A binder for this site on the bacterial NIF system FeS cluster assembly NifU N-terminal domain-containing protein faces a mixed chemical problem. Greasy side chains on helices lie beside glutamines, tyrosines and positive charges, so covering the hydrocarbon risks taking water from polar groups that then need new partners.

The target sequence is: MYQQLIIDHNKNPRNFCKLENASHSADGYNPLCGDEITVSFIEKDSIIENIAFMGSGCAISKASASIMTSTLKGMKVEDAKALFEKFHTLATTGESTNDMGKLSVLAGVHKYPARVKCATLAWHTFQGALNNSQEIIKTE

The starting binder, a nanobody of 116 residues, is: EVQLVESGGGLVQPGRSLTLSCAASGFTFDDANVGWYRQAPGKQRELVAAIAGKYIHAADSVKGRFTISRDNAKNSIYLQMNSLRPEDTALYYCAAFDFASVSNYWGQGTQVTVSS

In silico complex, binder last:
Amino acid sequence: MYQQLIIDHNKNPRNFCKLENASHSADGYNPLCGDEITVSFIEKDSIIENIAFMGSGCAISKASASIMTSTLKGMKVEDAKALFEKFHTLATTGESTNDMGKLSVLAGVHKYPARVKCATLAWHTFQGALNNSQEIIKTE
Amino acid sequence: EVQLVESGGGLVQPGRSLTLSCAASGFTFDDANVGWYRQAPGKQRELVAAIAGKYIHAADSVKGRFTISRDNAKNSIYLQMNSLRPEDTALYYCAAFDFASVSNYWGQGTQVTVSS
């Protein structure tokens, strides 16, 4: 249900839980909207074995986190980093590639700088989790 | 005020075609994710087709028969329905997700009845 995916993932977020024994974790914050998110995952053999998020925020930030965790689960870390670069391009320019899948529903944010921050918060927080950052990740 | 107004419904014979139109106003149309939904009596509302950015999707039940399109200059969404079947009988709704307001909007619906 592509037109309503943002609403669906906001109302029924996937991987919306606390991970026990996560190997990586970070907190992110969008000061513009007050969105707060924690991303945590278990990495094994350079694979994102499991990934989850918690937090509160606008429909776009929650939907982005929900779609991100669903997409990244089972993915190699290097492939996840490459996908983030593609997603950042989609969120800032509206341009997508054939392999973006459900992420393409977020392309419309590119005309709205505040919504770009909502859409990218989860992904920047994931990058922070890769580094096990203890500082709050902020979108600017 | 946001409005989505469907038109083009009616009674048609099986095998014929119809074009539905949806006129949008009151929000930034060019960036919205848009779609057509339908609800038959006693059934749940279901997605028919959608456009999100460059991505176009149609439900399996209508794939190859129905085509969604949009015209940003006219703030309009279209559904071309070919090879209509009695099971396509439903109330058809236009829907849009507006990124500026972070809101989903619905039209009032237009009835399509396929019957001899």

Numbering runs sequentially along each chain and follows no antibody scheme. All structures are computed, and each swap's effect is inferred from the modelled interface, not measured. Each mutant is built on, and compared with, the best design so far, called the incumbent.

The p.Asp31Gly/p.Phe99Ile mutant is predicted to bind about as well as the starting design, which stays. In CDR1, glycine gives up Asp31's packing against target Lys111 and Tyr112 and its hydrogen bond to the latter. In CDR3, Ile99 keeps the phenylalanine's packing partners and adds target Ile60, but loses a backbone hydrogen bond to target Arg115. A tie can mean two harmless swaps or two that cancel.

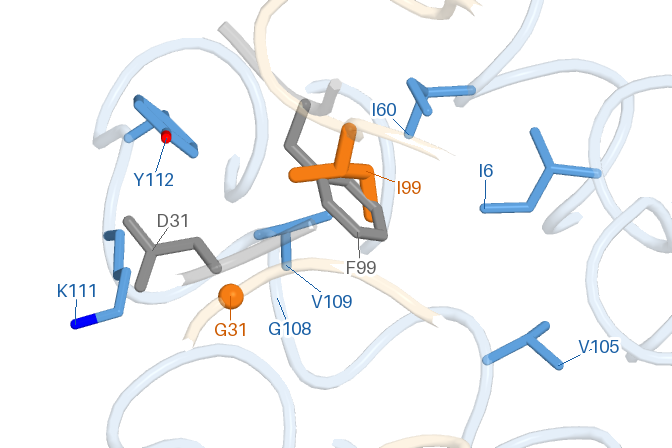
The p.Asp31Gly/p.Phe99Ile swaps near target Ile6, Ile60, Lys111 and Tyr112, with old side chains gray, new ones orange and target residues blue. In every panel, a dashed line is a polar contact in that particular model; the discussion ignores those that don't recur across predictions.

Predicted engagement of the target by the p.Asp31Gly variant intensifies, making it the incumbent. Gly31 only grazes the target, but the binder's neighboring Asp30 gains a salt bridge to target Lys111. Removing one carboxylate may let the other settle against the lysine. Since glycine helps alone, Ile99 probably cancelled its benefit in the previous mutant.

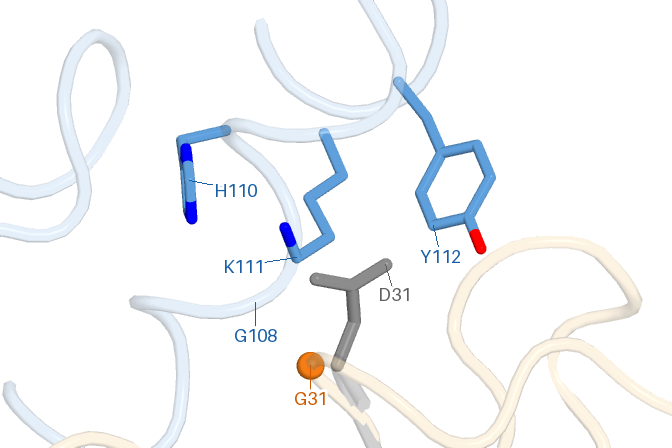
The p.Asp31Gly swap beside target Gly108, His110, Lys111 and Tyr112.

With p.Phe99Leu, the incumbent is expected to remain by far the better binder. Phe99 nestles among target Ile6, Leu106, Gly108, Val109 and Tyr112. Leucine keeps the backbone hydrogen bond and reaches target Ile60, but lets go of Ile6, Leu106 and Val109. Isoleucine retains those partners and still seems to cost something, so this hollow apparently prefers a broad, flat ring.

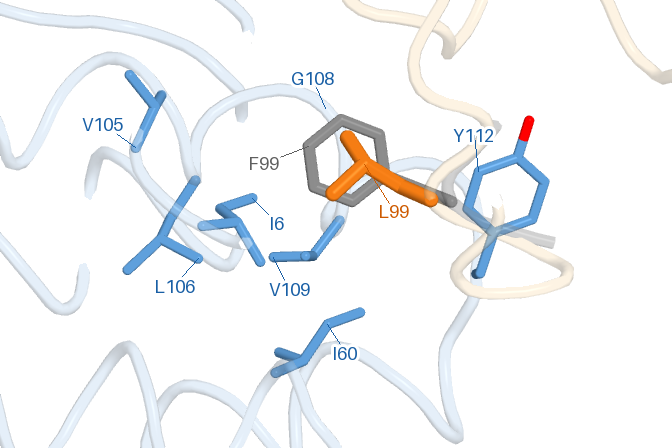
The p.Phe99Leu swap among target Ile6, Ile60, Leu106, Val109 and Tyr112.

Engineered into the incumbent, p.Val34Asn loosens predicted binding. Either side chain at this CDR1 position merely brushes target Gln3, yet binder Ala50 and Ala52 lose their packing on target Gln3 and Val105, respectively. This position usually faces a nanobody's core, where a polar amide could disturb the support for nearby contacts.

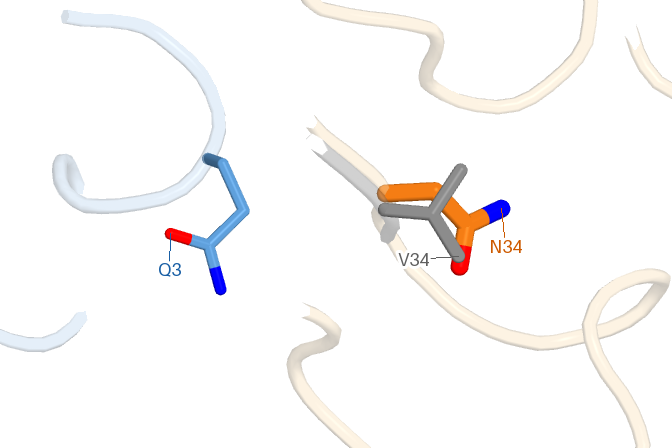
The p.Val34Asn swap near target Gln3.

The p.Asn33Thr/p.Tyr55Arg mutant is predicted to bind far less avidly than the incumbent. Beforehand, Asn33 in CDR1 hydrogen-bonds to the backbone of target Val105, while Tyr55 in CDR2 both packs against and hydrogen-bonds to target Tyr2. The mutant cannot be placed reliably on the target, so its contacts are unknown, and neither swap can be blamed alone.

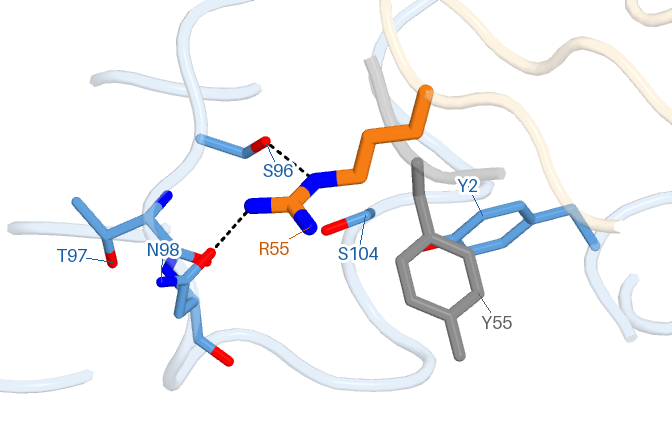
The p.Tyr55Arg swap with target Tyr2, Ser96, Thr97, Asn98 and Ser104.

Modelled engagement by the p.Tyr55Val/p.Phe97Ile variant wanes sharply. Two rings give way to smaller, branched side chains: Tyr55, which meets target Tyr2, and Phe97 in CDR3, which covers target Ile6 and Ile7. Lost aromatic surface is a plausible cause, but no trustworthy arrangement of the complex emerges to check it against.

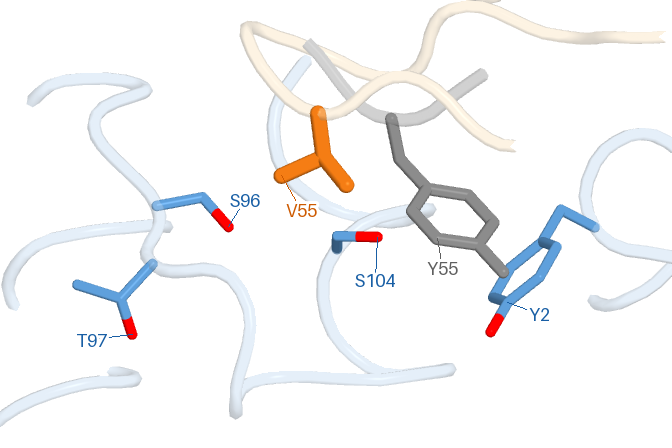
The p.Tyr55Val swap with target Tyr2, Ser96, Thr97 and Ser104.

If p.Asn104Tyr goes ahead, the incumbent is roughly matched in predicted binding, so it stays. This CDR3 position trades a hydrogen bond to target Gln3 for packing on target Ile7. The binder also shifts, its framework Tyr37 leaving target Gln3 and Gln4 for Leu5. New nonpolar contacts seem to offset the lost polar ones.

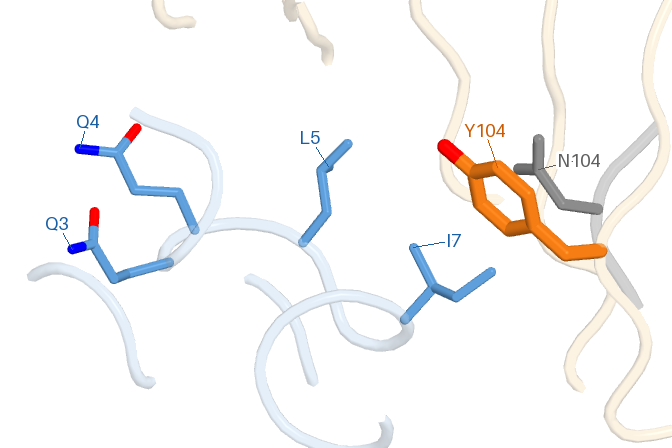
The p.Asn104Tyr swap beside target Gln3, Gln4, Leu5 and Ile7.

Introduced into the incumbent, p.Phe97Leu greatly loosens predicted binding. Leucine still touches target Ile6 but no longer reaches Ile7. The ring apparently spans two adjacent helical side chains in a way leucine cannot, which suggests that losing Phe97 also contributes to the earlier double mutant's decline.

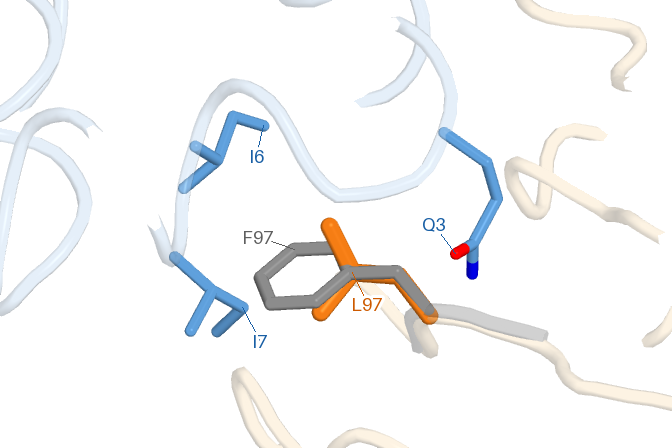
The p.Phe97Leu swap facing target Gln3, Ile6 and Ile7.

The p.Ala52Val mutant is expected to bind more avidly, and it becomes the incumbent. In CDR2, valine keeps alanine's contact with target Val105 and adds target Tyr2. Its two extra methyl groups probably fill spare room, outweighing losses elsewhere that include binder Tyr55's hydrogen bond to Tyr2.

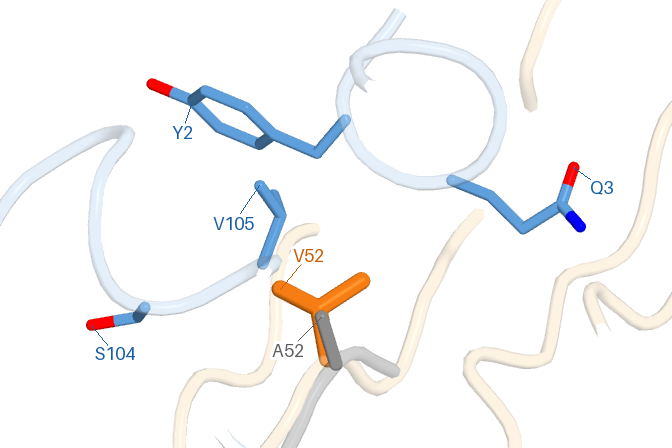
The p.Ala52Val swap among target Tyr2, Gln3, Ser104 and Val105.

Computed engagement by the p.Ile56Pro/p.His57Asn variant intensifies, and both CDR2 swaps are carried forward. Position 56 has no lasting target contact before or after, while position 57 moves from target Tyr2 to Met1. In the binder's framework, Leu47 now rests against both of those residues, and Tyr37 gains a hydrogen bond to target Gln4. The target's N-terminus seems better seated, though proline's stiffness and asparagine's smaller size cannot be credited separately.

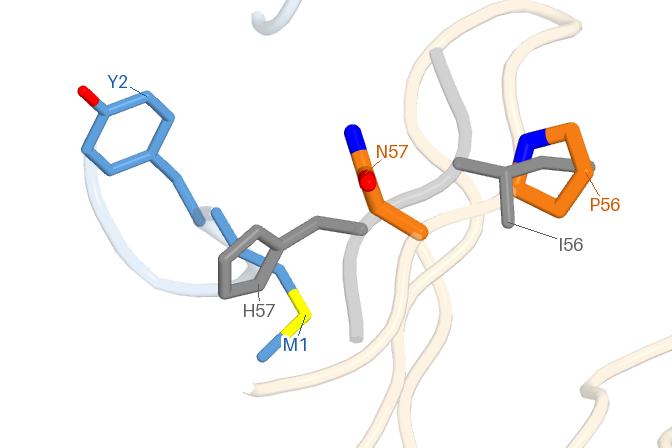
The p.Ile56Pro/p.His57Asn swaps near target Met1 and Tyr2.

Against p.Ala58Tyr, the incumbent is predicted to remain the better binder. Ala58 in CDR2 lightly touches target Met1, whereas tyrosine finds no steady partner. Binder Asn57 loses target Met1, and binder Leu47 loses target Tyr2 and Gln3, so the bulk may unsettle the surface that holds the N-terminus.

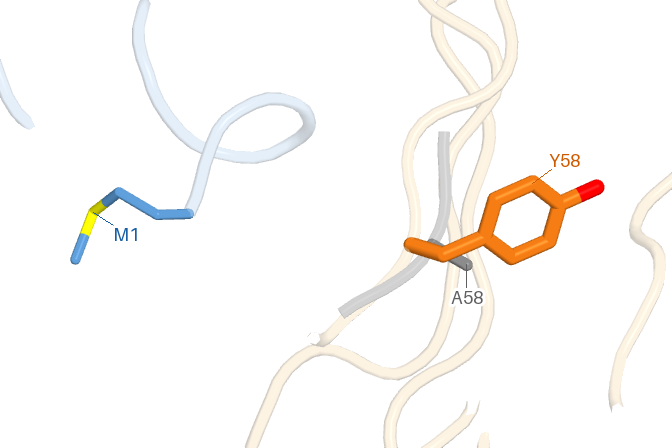
The p.Ala58Tyr swap near target Met1.

Engineered into the incumbent, p.Ala50Tyr/p.Tyr55Leu loosens modelled binding. Tyr50 in CDR2 packs against target Tyr2, which alanine only skims. Leu55, however, gives up the packing and hydrogen bond that Tyr55 by now makes with target Ser96 and its backbone. Binder Tyr37 and Leu47 also lose contacts. Crowding at position 50, the lost hydroxyl at 55, or both could be responsible.

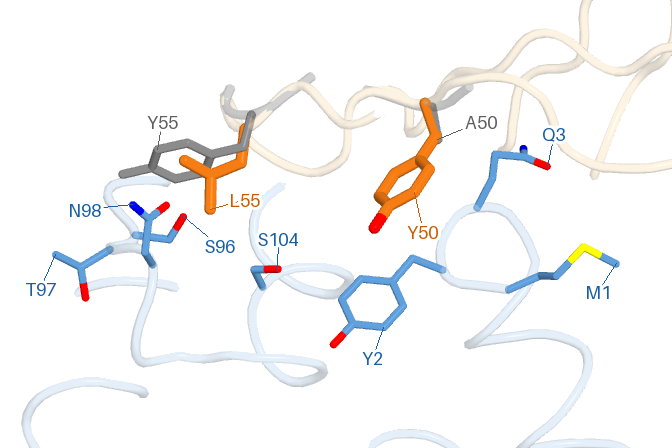
The p.Ala50Tyr/p.Tyr55Leu swaps with target Met1, Tyr2, Gln3 and Ser96.

The p.Gly53Ala mutant is predicted to bind much as the incumbent does and is not kept. The added methyl in CDR2 turns a glancing touch on target Ser104 into packing, but so small a contact with a polar residue probably earns little.

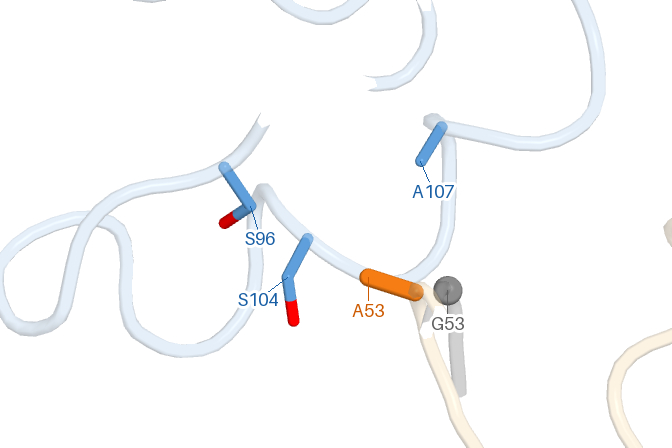
The p.Gly53Ala swap near target Ser96, Ser104 and Ala107.

Predicted engagement by the p.Asn104Gln variant intensifies, and it takes over as incumbent. Glutamine keeps the hydrogen bond to target Gln3 and the packing on Gln4 while also reaching Ile7, and binder Ala50 gains contact with Gln3. Tyrosine here reached Ile7 at the expense of the hydrogen bond; an amide with one extra methylene apparently allows both.

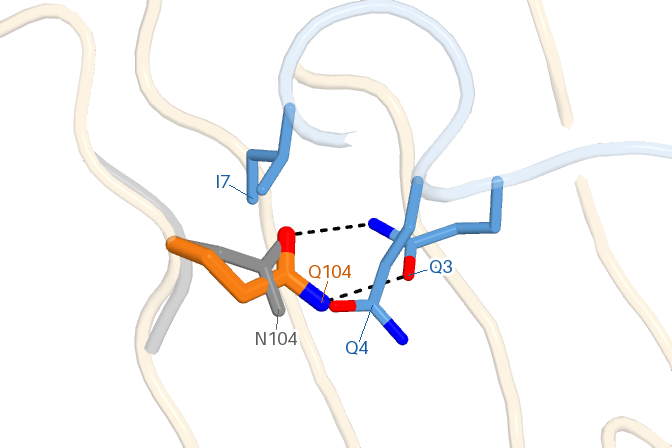
The p.Asn104Gln swap beside target Gln3, Gln4 and Ile7.

If p.Ala58Val goes ahead, predicted binding about matches the incumbent's, so alanine stays. Both side chains just brush target Met1. Set beside the tyrosine result, this suggests that the position tolerates modest growth without profiting from it.

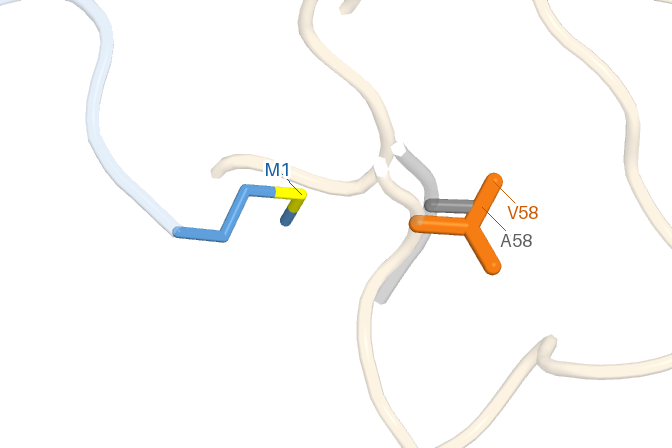
The p.Ala58Val swap near target Met1.

Placed in the incumbent, p.Asp30Ser roughly preserves predicted binding and is not carried forward. Serine loses the salt bridge to target Lys111 and hardly touches it. Exposed ion pairs compete with water and often contribute little, which may apply here. It also casts doubt on that bridge as the reason Gly31 helps, leaving that gain unexplained by the contacts.

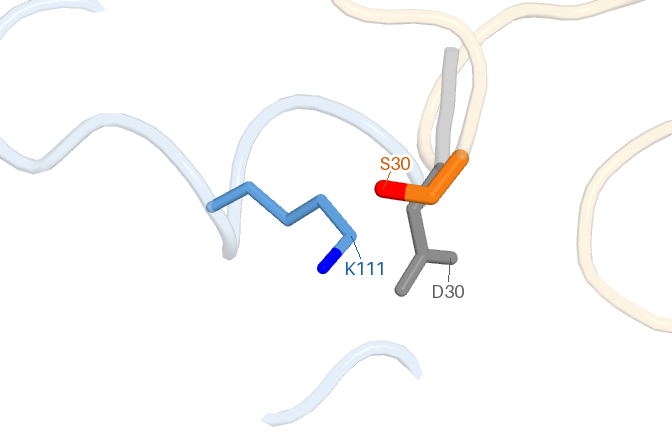
The p.Asp30Ser swap beside target Lys111.

The p.Thr28Met mutant is expected to bind about as the incumbent does, so threonine remains. This CDR1 position exchanges a hydrogen bond to target Tyr112 for packing against target Lys111 and Tyr112, apparently an even trade.

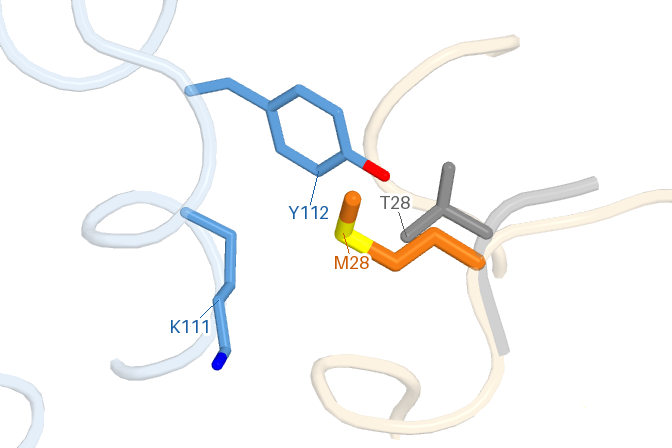
The p.Thr28Met swap beside target Lys111 and Tyr112.

The best design overall carries p.Asp31Gly/p.Ala52Val/p.Ile56Pro/p.His57Asn/p.Asn104Gln. Its interface is modelled with confidence, and it is predicted to bind far better than the start.

Its sequence is: EVQLVESGGGLVQPGRSLTLSCAASGFTFDGANVGWYRQAPGKQRELVAAIVGKYPNAADSVKGRFTISRDNAKNSIYLQMNSLRPEDTALYYCAAFDFASVSQYWGQGTQVTVSS

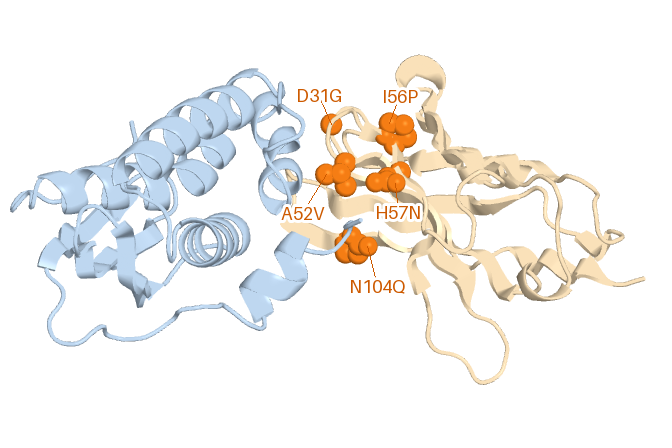
The whole final complex, with the target pale blue, the binder pale orange and side chains that differ from the start as orange spheres.

Above all, the predictions favor two aromatic rings in the binder's CDR3: Phe97 across target Ile6 and Ile7, and Phe99 among target Ile6, Leu106, Val109 and Tyr112. Around them, they favor glutamine at 104, long enough to reach target Ile7 while bonding to Gln3, a compact hydrophobic valine at 52 against target Val105, and glycine at 31. Binder Pro56 and Asn57 are favored as a pair, with framework Tyr37 and Leu47 holding the target's N-terminus. Binder Asn33 and Tyr55, which hydrogen-bond to the target's backbone, seem worth keeping, although neither is ever swapped alone.

Binder positions 28, 30 and 53 tolerate the alternatives tried. The predictions disfavor aliphatic replacements for either CDR3 phenylalanine, a polar amide at 34, and a bulky ring at 58 or possibly 50.